Q: The target is a histidine kinase from Lysobacter: MSVPLDDATERQWRHGLRNELNVITMAVSTALAMLDHGAEPERIREHLKRAEAGCKRCRTMVMDPRDAAEHP

The starting nanobody, numbered sequentially like the target, is: QVQLQESGGGLVQAGGSLRLSCAASGRISSLEFAGWYRQAPGKEREFVATIDSDGIAYYADSVKGRFTISRDNAKNTVYLQMNSLKPEDTAVYYCAALIRVPLGGGRNSREYFYWGQGTQVTVSS

In silico complex, binder last:
Amino acid sequence: MSVPLDDATERQWRHGLRNELNVITMAVSTALAMLDHGAEPERIREHLKRAEAGCKRCRTMVMDPRDAAEHP
Amino acid sequence: QVQLQESGGGLVQAGGSLRLSCAASGRISSLEFAGWYRQAPGKEREFVATIDSDGIAYYADSVKGRFTISRDNAKNTVYLQMNSLKPEDTAVYYCAALIRVPLGGGRNSREYFYWGQGTQVTVSS
């Protein structure tokens, strides 16, 4: 960590990260329900890809918090 | 800008019914995917039901056969009809949705995730 985030930037970063975690949770929960109910594999895959994309965005936000907060 | 507002919660006796509504307001291109989650005191938020853009619904095992999710695209509203309610259904119910929002004058758009504020459902024995 080279420079700490100021309060406003940290709040924006936490908000963005929370949003992505919620996207991931919803997508995974939906994919699990679809699997349990015999949904077509391609529909399940669609939600899993959405979750994967969310995870990648979370990783980027953790690696560069200032940029993530400023470019949500 | 975009907000989700739940309504329809309340106190009901076991065996009763409630209908929850979740209205999306603001500048919206489309409601893509929506669902309901719930959280009882001391527990993690858990999946209840979801409905995709084609109107196809999926349910948690604990509510299957008793709850029905539906949508009204003209009103950007999602509903959860809850029948045969049990004390175990007591929780705060949250609407969640992926909403396509216009960017830069409406030519471009992006899906963004929103939660509602929650509505309390209490089922007495």

A: All structures and binding outcomes here are computed predictions, not laboratory measurements.

Q: What comes of glycine in place of Asp54, in the binder's CDR2 loop?

A: The mutant scores about level with the start, which is retained. Gly54 makes no consistent contact with the target. The starting design has no reliably predicted binding position, so there are no earlier contacts to compare.

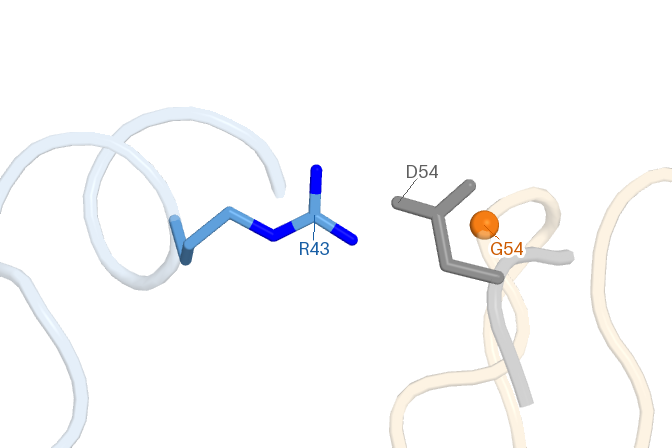
Glycine in place of Asp54 is shown with target Arg43, with the old side chain in gray, the new residue in orange and target residues in blue. Each close-up shows one of several predicted models, with close polar atoms joined by dashes; the discussion ignores those that don't recur across predictions.

Q: And asparagine in place of Phe113, in CDR3?

A: It scores below the start and is dropped. A large aromatic ring gives way to a small polar amide, but neither design docks convincingly, so contacts cannot explain the loss.

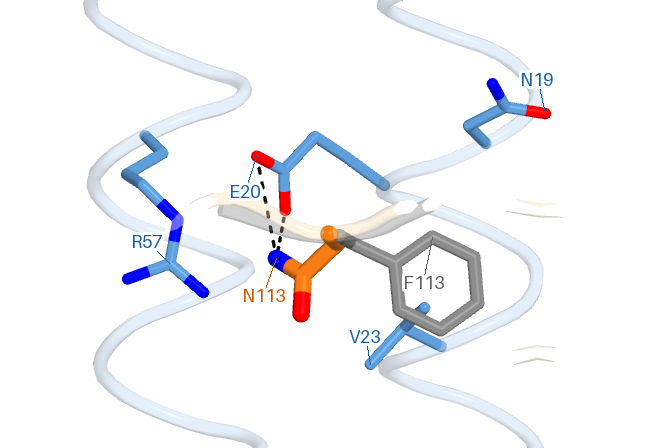
Asparagine in place of Phe113, with the old binder overlaid on the new pose beside target Asn19, Glu20, Val23 and Arg57.

Q: How does asparagine in place of Phe33, in CDR1, fare?

A: The change is computed to be neutral and is not kept. Asn33 rests against the target's Met26 and hydrogen-bonds to its Thr30, yet these contacts bring no advantage over the start.

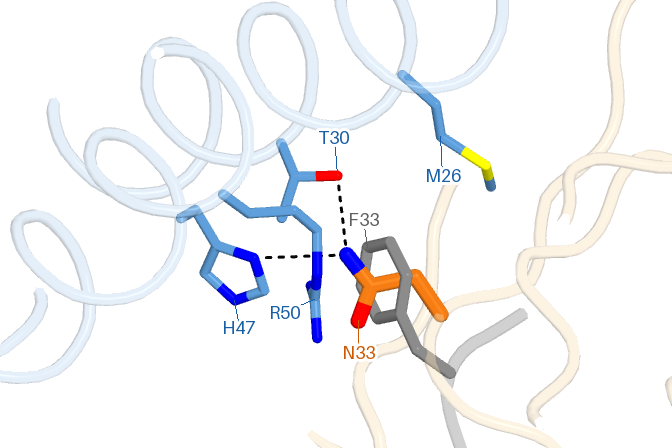
Asparagine in place of Phe33, with target Met26, Thr30, His47 and Arg50.

Q: What about isoleucine in place of Asp52 in CDR2, together with proline in place of Leu98 in CDR3?

A: The pair scores much like the start, which stays. Ile52 only grazes the target's Thr30, Arg43 and His47, while Pro98 lies against its Met26. Their separate effects cannot be told apart.

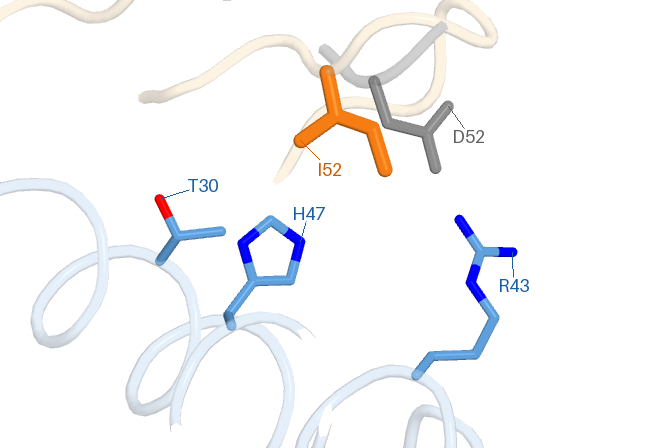
Isoleucine in place of Asp52, with target Thr30, Arg43 and His47.

Q: What does tyrosine in place of Ile56, in CDR2, do?

A: It makes little computed difference, so the start remains the best design so far. The tyrosine leans on the target's Arg43, a common partner for aromatic rings, without evident benefit.

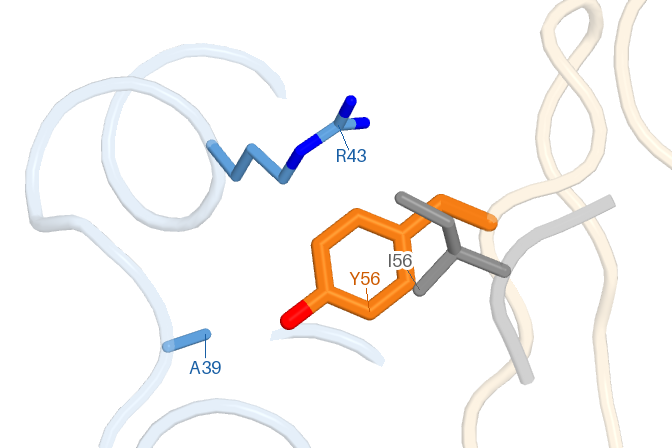
Tyrosine in place of Ile56, with target Ala39 and Arg43.

Q: And glutamate in place of Ile56?

A: This mutant scores above the start and becomes the best design so far. Glu56 packs against the target's Arg43. Since tyrosine reaches the same residue without a gain, the negative charge may be what helps beside the positive arginine, although no salt bridge is predicted.

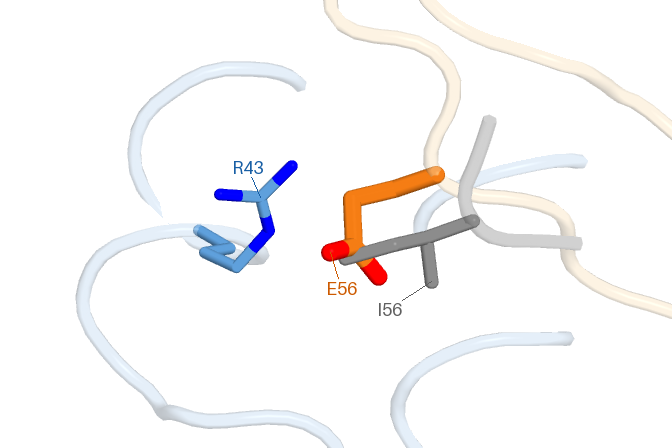
Glutamate in place of Ile56, with target Arg43.

Q: With Glu56 present, what happens with asparagine in place of Phe33?

A: Now the change is computed to be favorable, and it is carried forward. Phe33 lies against the target's Met26, His47 and Arg50, whereas Asn33 keeps Met26 and hydrogen-bonds to Thr30. Elsewhere, binder Tyr58 gains packing with target Ala39 and binder Leu98 with target Met26, while binder Trp115 leaves target Asn22. The smaller side chain may let the nanobody settle differently. The same change is neutral in the starting design, so its value depends on the surrounding sequence.

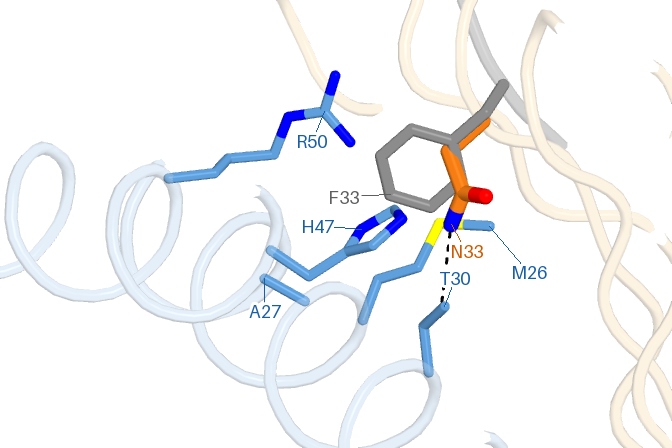
Asparagine in place of Phe33, with target Met26, Thr30, His47 and Arg50.

Q: What of phenylalanine in place of Thr50 in CDR2, plus tyrosine in place of Phe113?

A: The mutant scores far below the best design so far and has no dependable placement. Beforehand, Thr50 packs and hydrogen-bonds with the target's Thr30. Phe113 covers the target's Asn22, Val23 and Met26, and its backbone hydrogen-bonds to Asn19. A ring at position 50 cannot make threonine's hydrogen bond, and an added hydroxyl at 113 may fit poorly, but either change could be responsible.

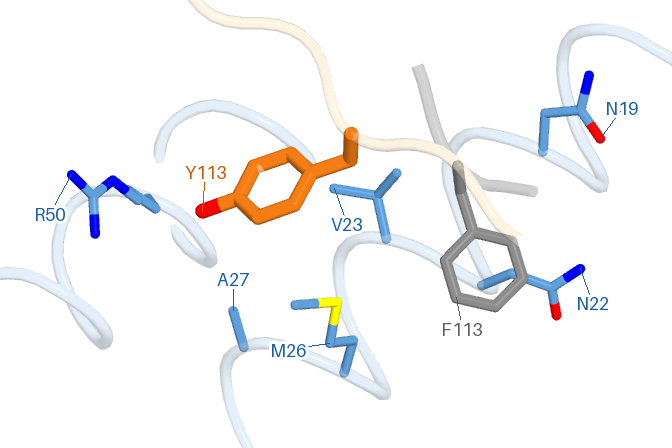
Tyrosine in place of Phe113, with target Asn19, Asn22, Val23 and Met26.

Q: How about arginine in place of Thr50, with aspartate in place of Leu98?

A: This is computed to be strongly unfavorable, and no clear binding position emerges. It removes both the threonine that bonds to target Thr30 and the leucine that sits against target Val23, Met26 and Arg50. Burying charges at these packed sites is plausibly costly, though neither change is tested alone.

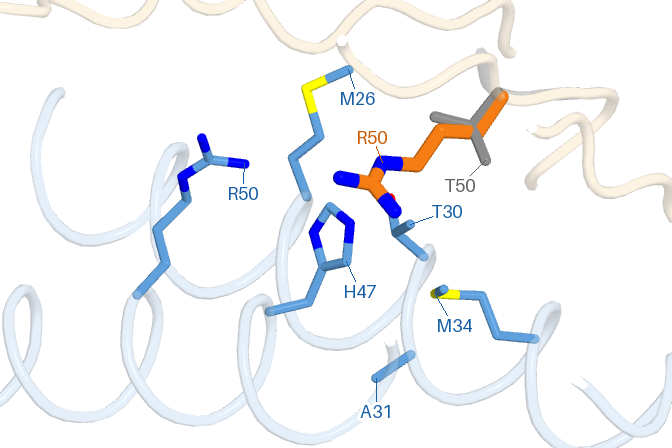
Arginine in place of Thr50, overlaid on the earlier design's pose beside target Met26, Thr30, Met34 and His47.

Q: What follows from asparagine in place of Tyr59, in CDR2?

A: It scores on a par with the best design so far and is set aside. Tyr59 only brushes the target's His37. Asn59 hydrogen-bonds to that histidine through its backbone, which needs no particular side chain, and binder Asn33 picks up packing with target His47, all without a net gain.

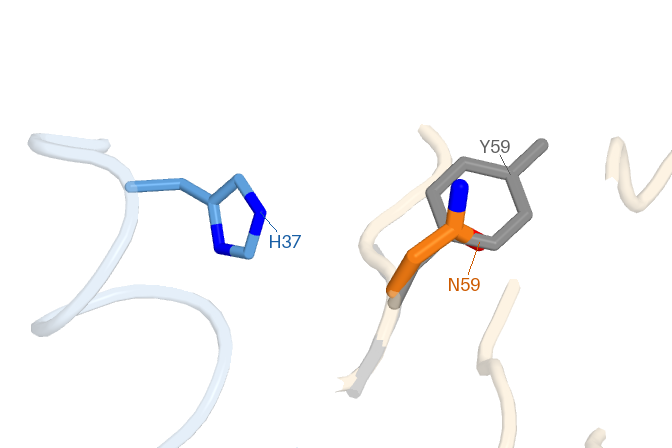
Asparagine in place of Tyr59, with target His37.

Q: And leucine in place of Phe113?

A: That mutant scores far below the best design so far. With the ring gone from the target's Asn22, Val23 and Met26, the nanobody no longer docks reliably. Leucine is also hydrophobic, so this single change suggests that the site needs phenylalanine's size or flat shape as well.

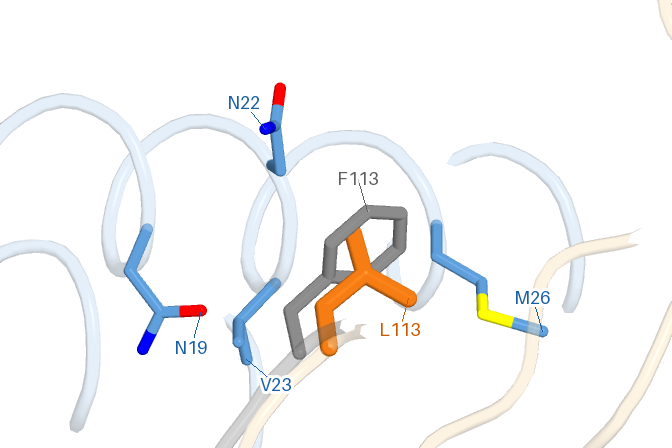
Leucine in place of Phe113, with target Asn19, Asn22, Val23 and Met26.

Q: Next door in CDR3, what does phenylalanine in place of Tyr112 do?

A: It is computed to be neutral, and tyrosine stays. Tyr112 rests on the target's Pro72 and hydrogen-bonds to its backbone, while Phe112, lacking the hydroxyl, just skims target Asn19. This link to the end of the target chain therefore seems dispensable.

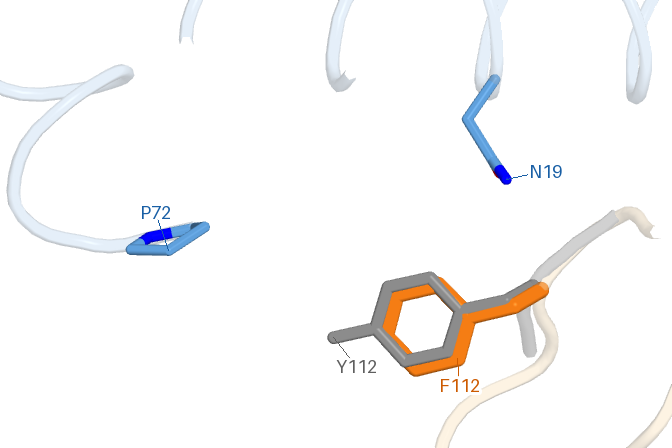
Phenylalanine in place of Tyr112, with target Asn19 and Pro72.

Q: What about leucine in place of Ala96 and arginine in place of Phe113, both in CDR3?

A: Together they score far below the best design so far, leaving the binding position uncertain. Ala96 lightly touches target Met26, so leucine might crowd that spot, and arginine brings a charge to where Phe113 meets the target's nonpolar Val23 and Met26. Losing the ring could suffice, given the other mutants at 113, but the share of Leu96 is unknown.

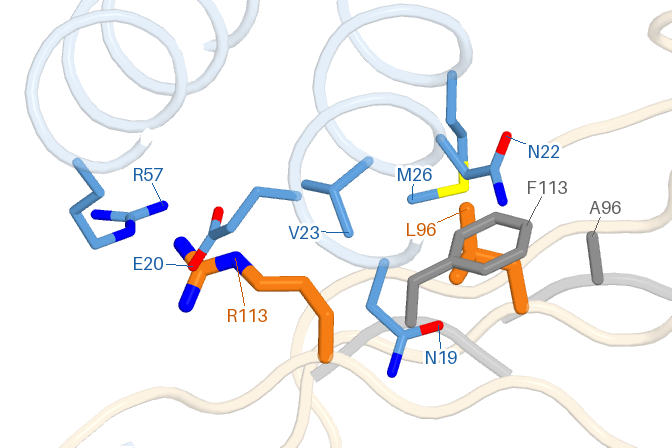
Arginine in place of Phe113 and leucine in place of Ala96, with target Asn19, Asn22, Val23 and Met26.

Q: How does phenylalanine in place of Tyr59 compare?

A: It scores about the same as the best design so far and is not adopted. Phe59 makes fuller contact with target His37 than tyrosine does, while binder Arg110 loses its hydrogen bond to the backbone of target Pro72. These shifts may cancel, or both may matter little.

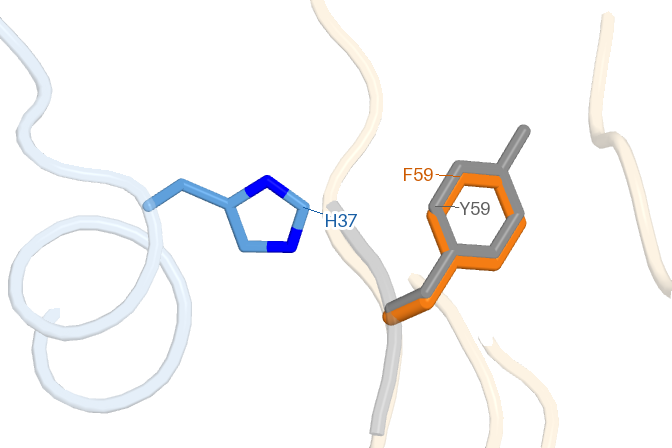
Phenylalanine in place of Tyr59, with target His37.

Q: And glutamine in place of Leu98?

A: The change is computed to be unfavorable, so leucine stays. Leu98 reaches the target's Val23, Met26 and Arg50, but Gln98 holds only Met26, and binder Asn33 loses its hydrogen bond to target Thr30. A polar amide probably suits this largely nonpolar patch less well than a branched hydrocarbon does.

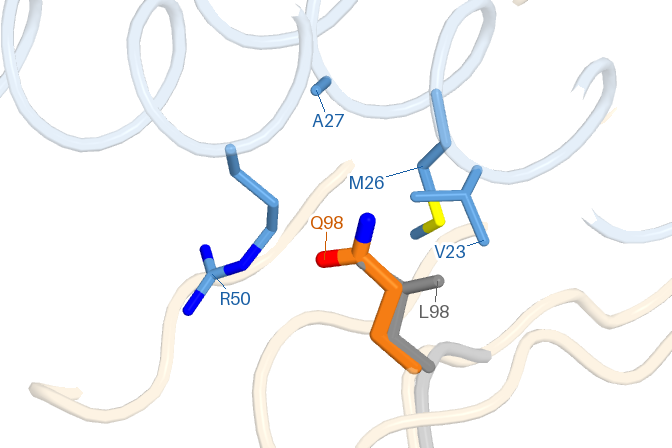
Glutamine in place of Leu98, with target Val23, Met26, Ala27 and Arg50.

Q: What happens with leucine in place of Asp52?

A: It scores above the best design so far and takes over, joining Glu56 and Asn33. Asp52 forms a salt bridge with target Arg43, whereas Leu52 packs against target His47. The binder's framework residue Tyr37 gains packing and a hydrogen bond with target Ser29, while Asn33 loses its bond to target Thr30. The new contacts apparently outweigh the salt bridge, perhaps because ion pairs often add little where water competes for them.

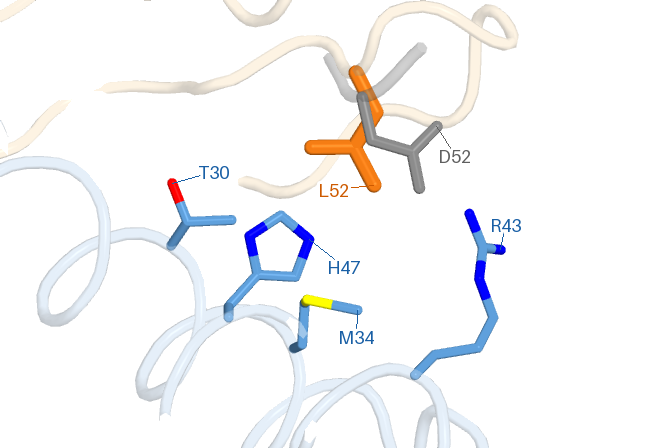
Leucine in place of Asp52, with target Thr30, Met34, Arg43 and His47.

Q: What does tryptophan in place of the binder's Ala34, in CDR1, do?

A: The mutant scores level with the best design so far and is left behind. Despite their very different sizes, both residues make only glancing contact with target Met26, which suggests that this position contributes little to the interface.

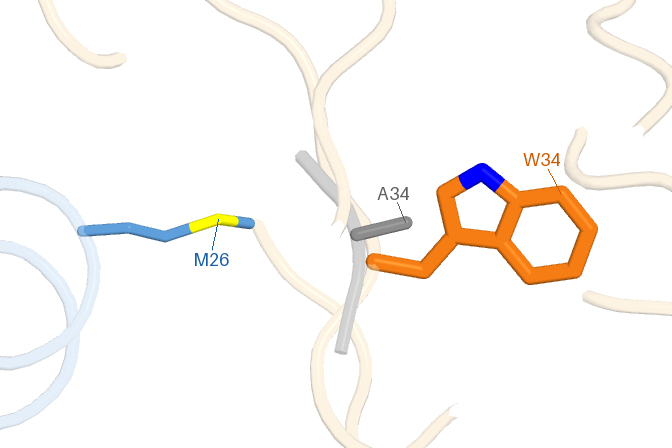
Tryptophan in place of Ala34, with target Met26.

Q: How about leucine in place of Asn33, along with alanine in place of Glu56?

A: The pair is computed to be favorable, and both changes are kept. By now Asn33 only skims the target's Met26, His47 and Arg50, whereas Leu33 packs against Met26, Thr30 and His47. Position 56 hardly reaches target Arg43 before or after. Binder Leu52 gains packing with target Met34 and binder Ala96 with target Met26, and binder Asp61 no longer sits close to the like-charged target Asp36. Fuller nonpolar packing around Leu33 is a plausible cause, but neither change can be credited alone.

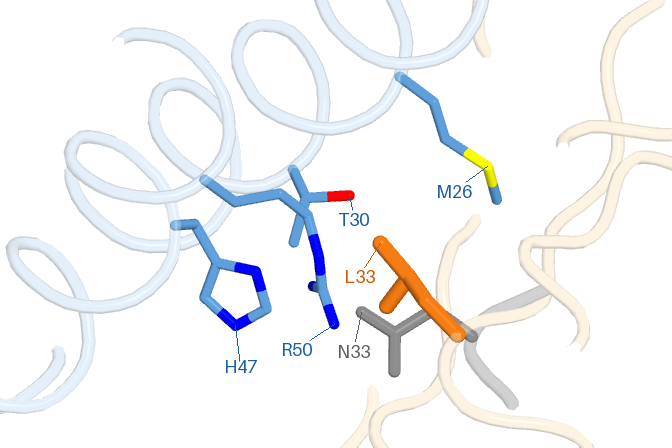
Leucine in place of Asn33, with target Met26, Thr30, His47 and Arg50.

Q: And isoleucine in place of Ala34, with leucine in place of Tyr59?

A: This mutant roughly ties with the best design so far and is not kept. Ile34, like alanine, only brushes target Met26, and Leu59 grazes target Ala33 as well as His37. Binder Thr50 loses its hydrogen bond to target Thr30, binder Leu52 leaves target Met34, and binder Asp61 again nears target Asp36. The contacts do not explain why this costs so little.

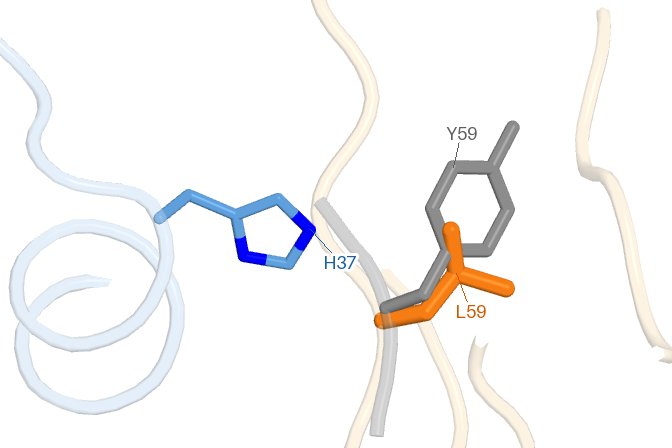
Leucine in place of Tyr59, with target His37.

Q: Which design is best overall?

A: It has leucine in place of Phe33, leucine in place of Asp52 and alanine in place of Ile56. It scores far above the start, and its interface is predicted with confidence. Its sequence is: QVQLQESGGGLVQAGGSLRLSCAASGRISSLELAGWYRQAPGKEREFVATILSDGAAYYADSVKGRFTISRDNAKNTVYLQMNSLKPEDTAVYYCAALIRVPLGGGRNSREYFYWGQGTQVTVSS

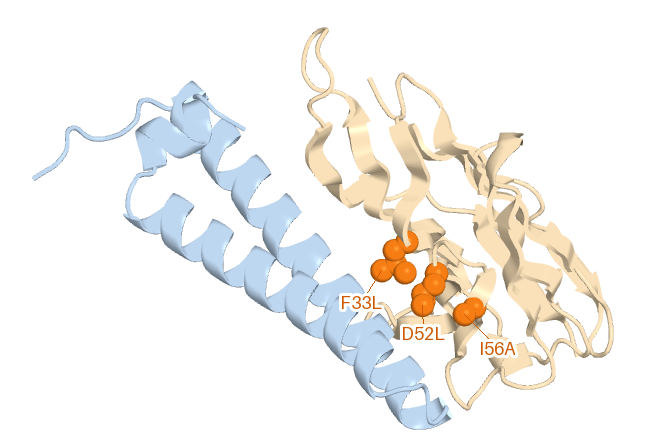
The whole final complex, with the target in pale blue, the binder in pale orange and the side chains that differ from the start as orange spheres.

Q: What does this target want from a binder?

A: The predictions favor nonpolar packing on the target's helical surface around Val23, Met26, Thr30 and Met34. That means phenylalanine at binder position 113 and leucine at 98 and 52, and probably at 33, with Ala96 also resting on Met26. Binder Phe47 and Tyr58 extend the packing over target Ala33.

Polar contacts complete the modelled interface. Binder Thr50 and Tyr37 hydrogen-bond to target Thr30 and Ser29, and binder Asp54, Arg110 and Glu111 form salt bridges with target Arg43, Glu20 and Arg50, respectively, though their individual worth is not established. The changes tried at binder positions 34, 59 and 112 make little difference.

The predictions argue against replacing Phe113, even with leucine, and against a polar residue at 98. Bulky or charged residues at binder position 50 also look risky, although that evidence comes only from paired changes.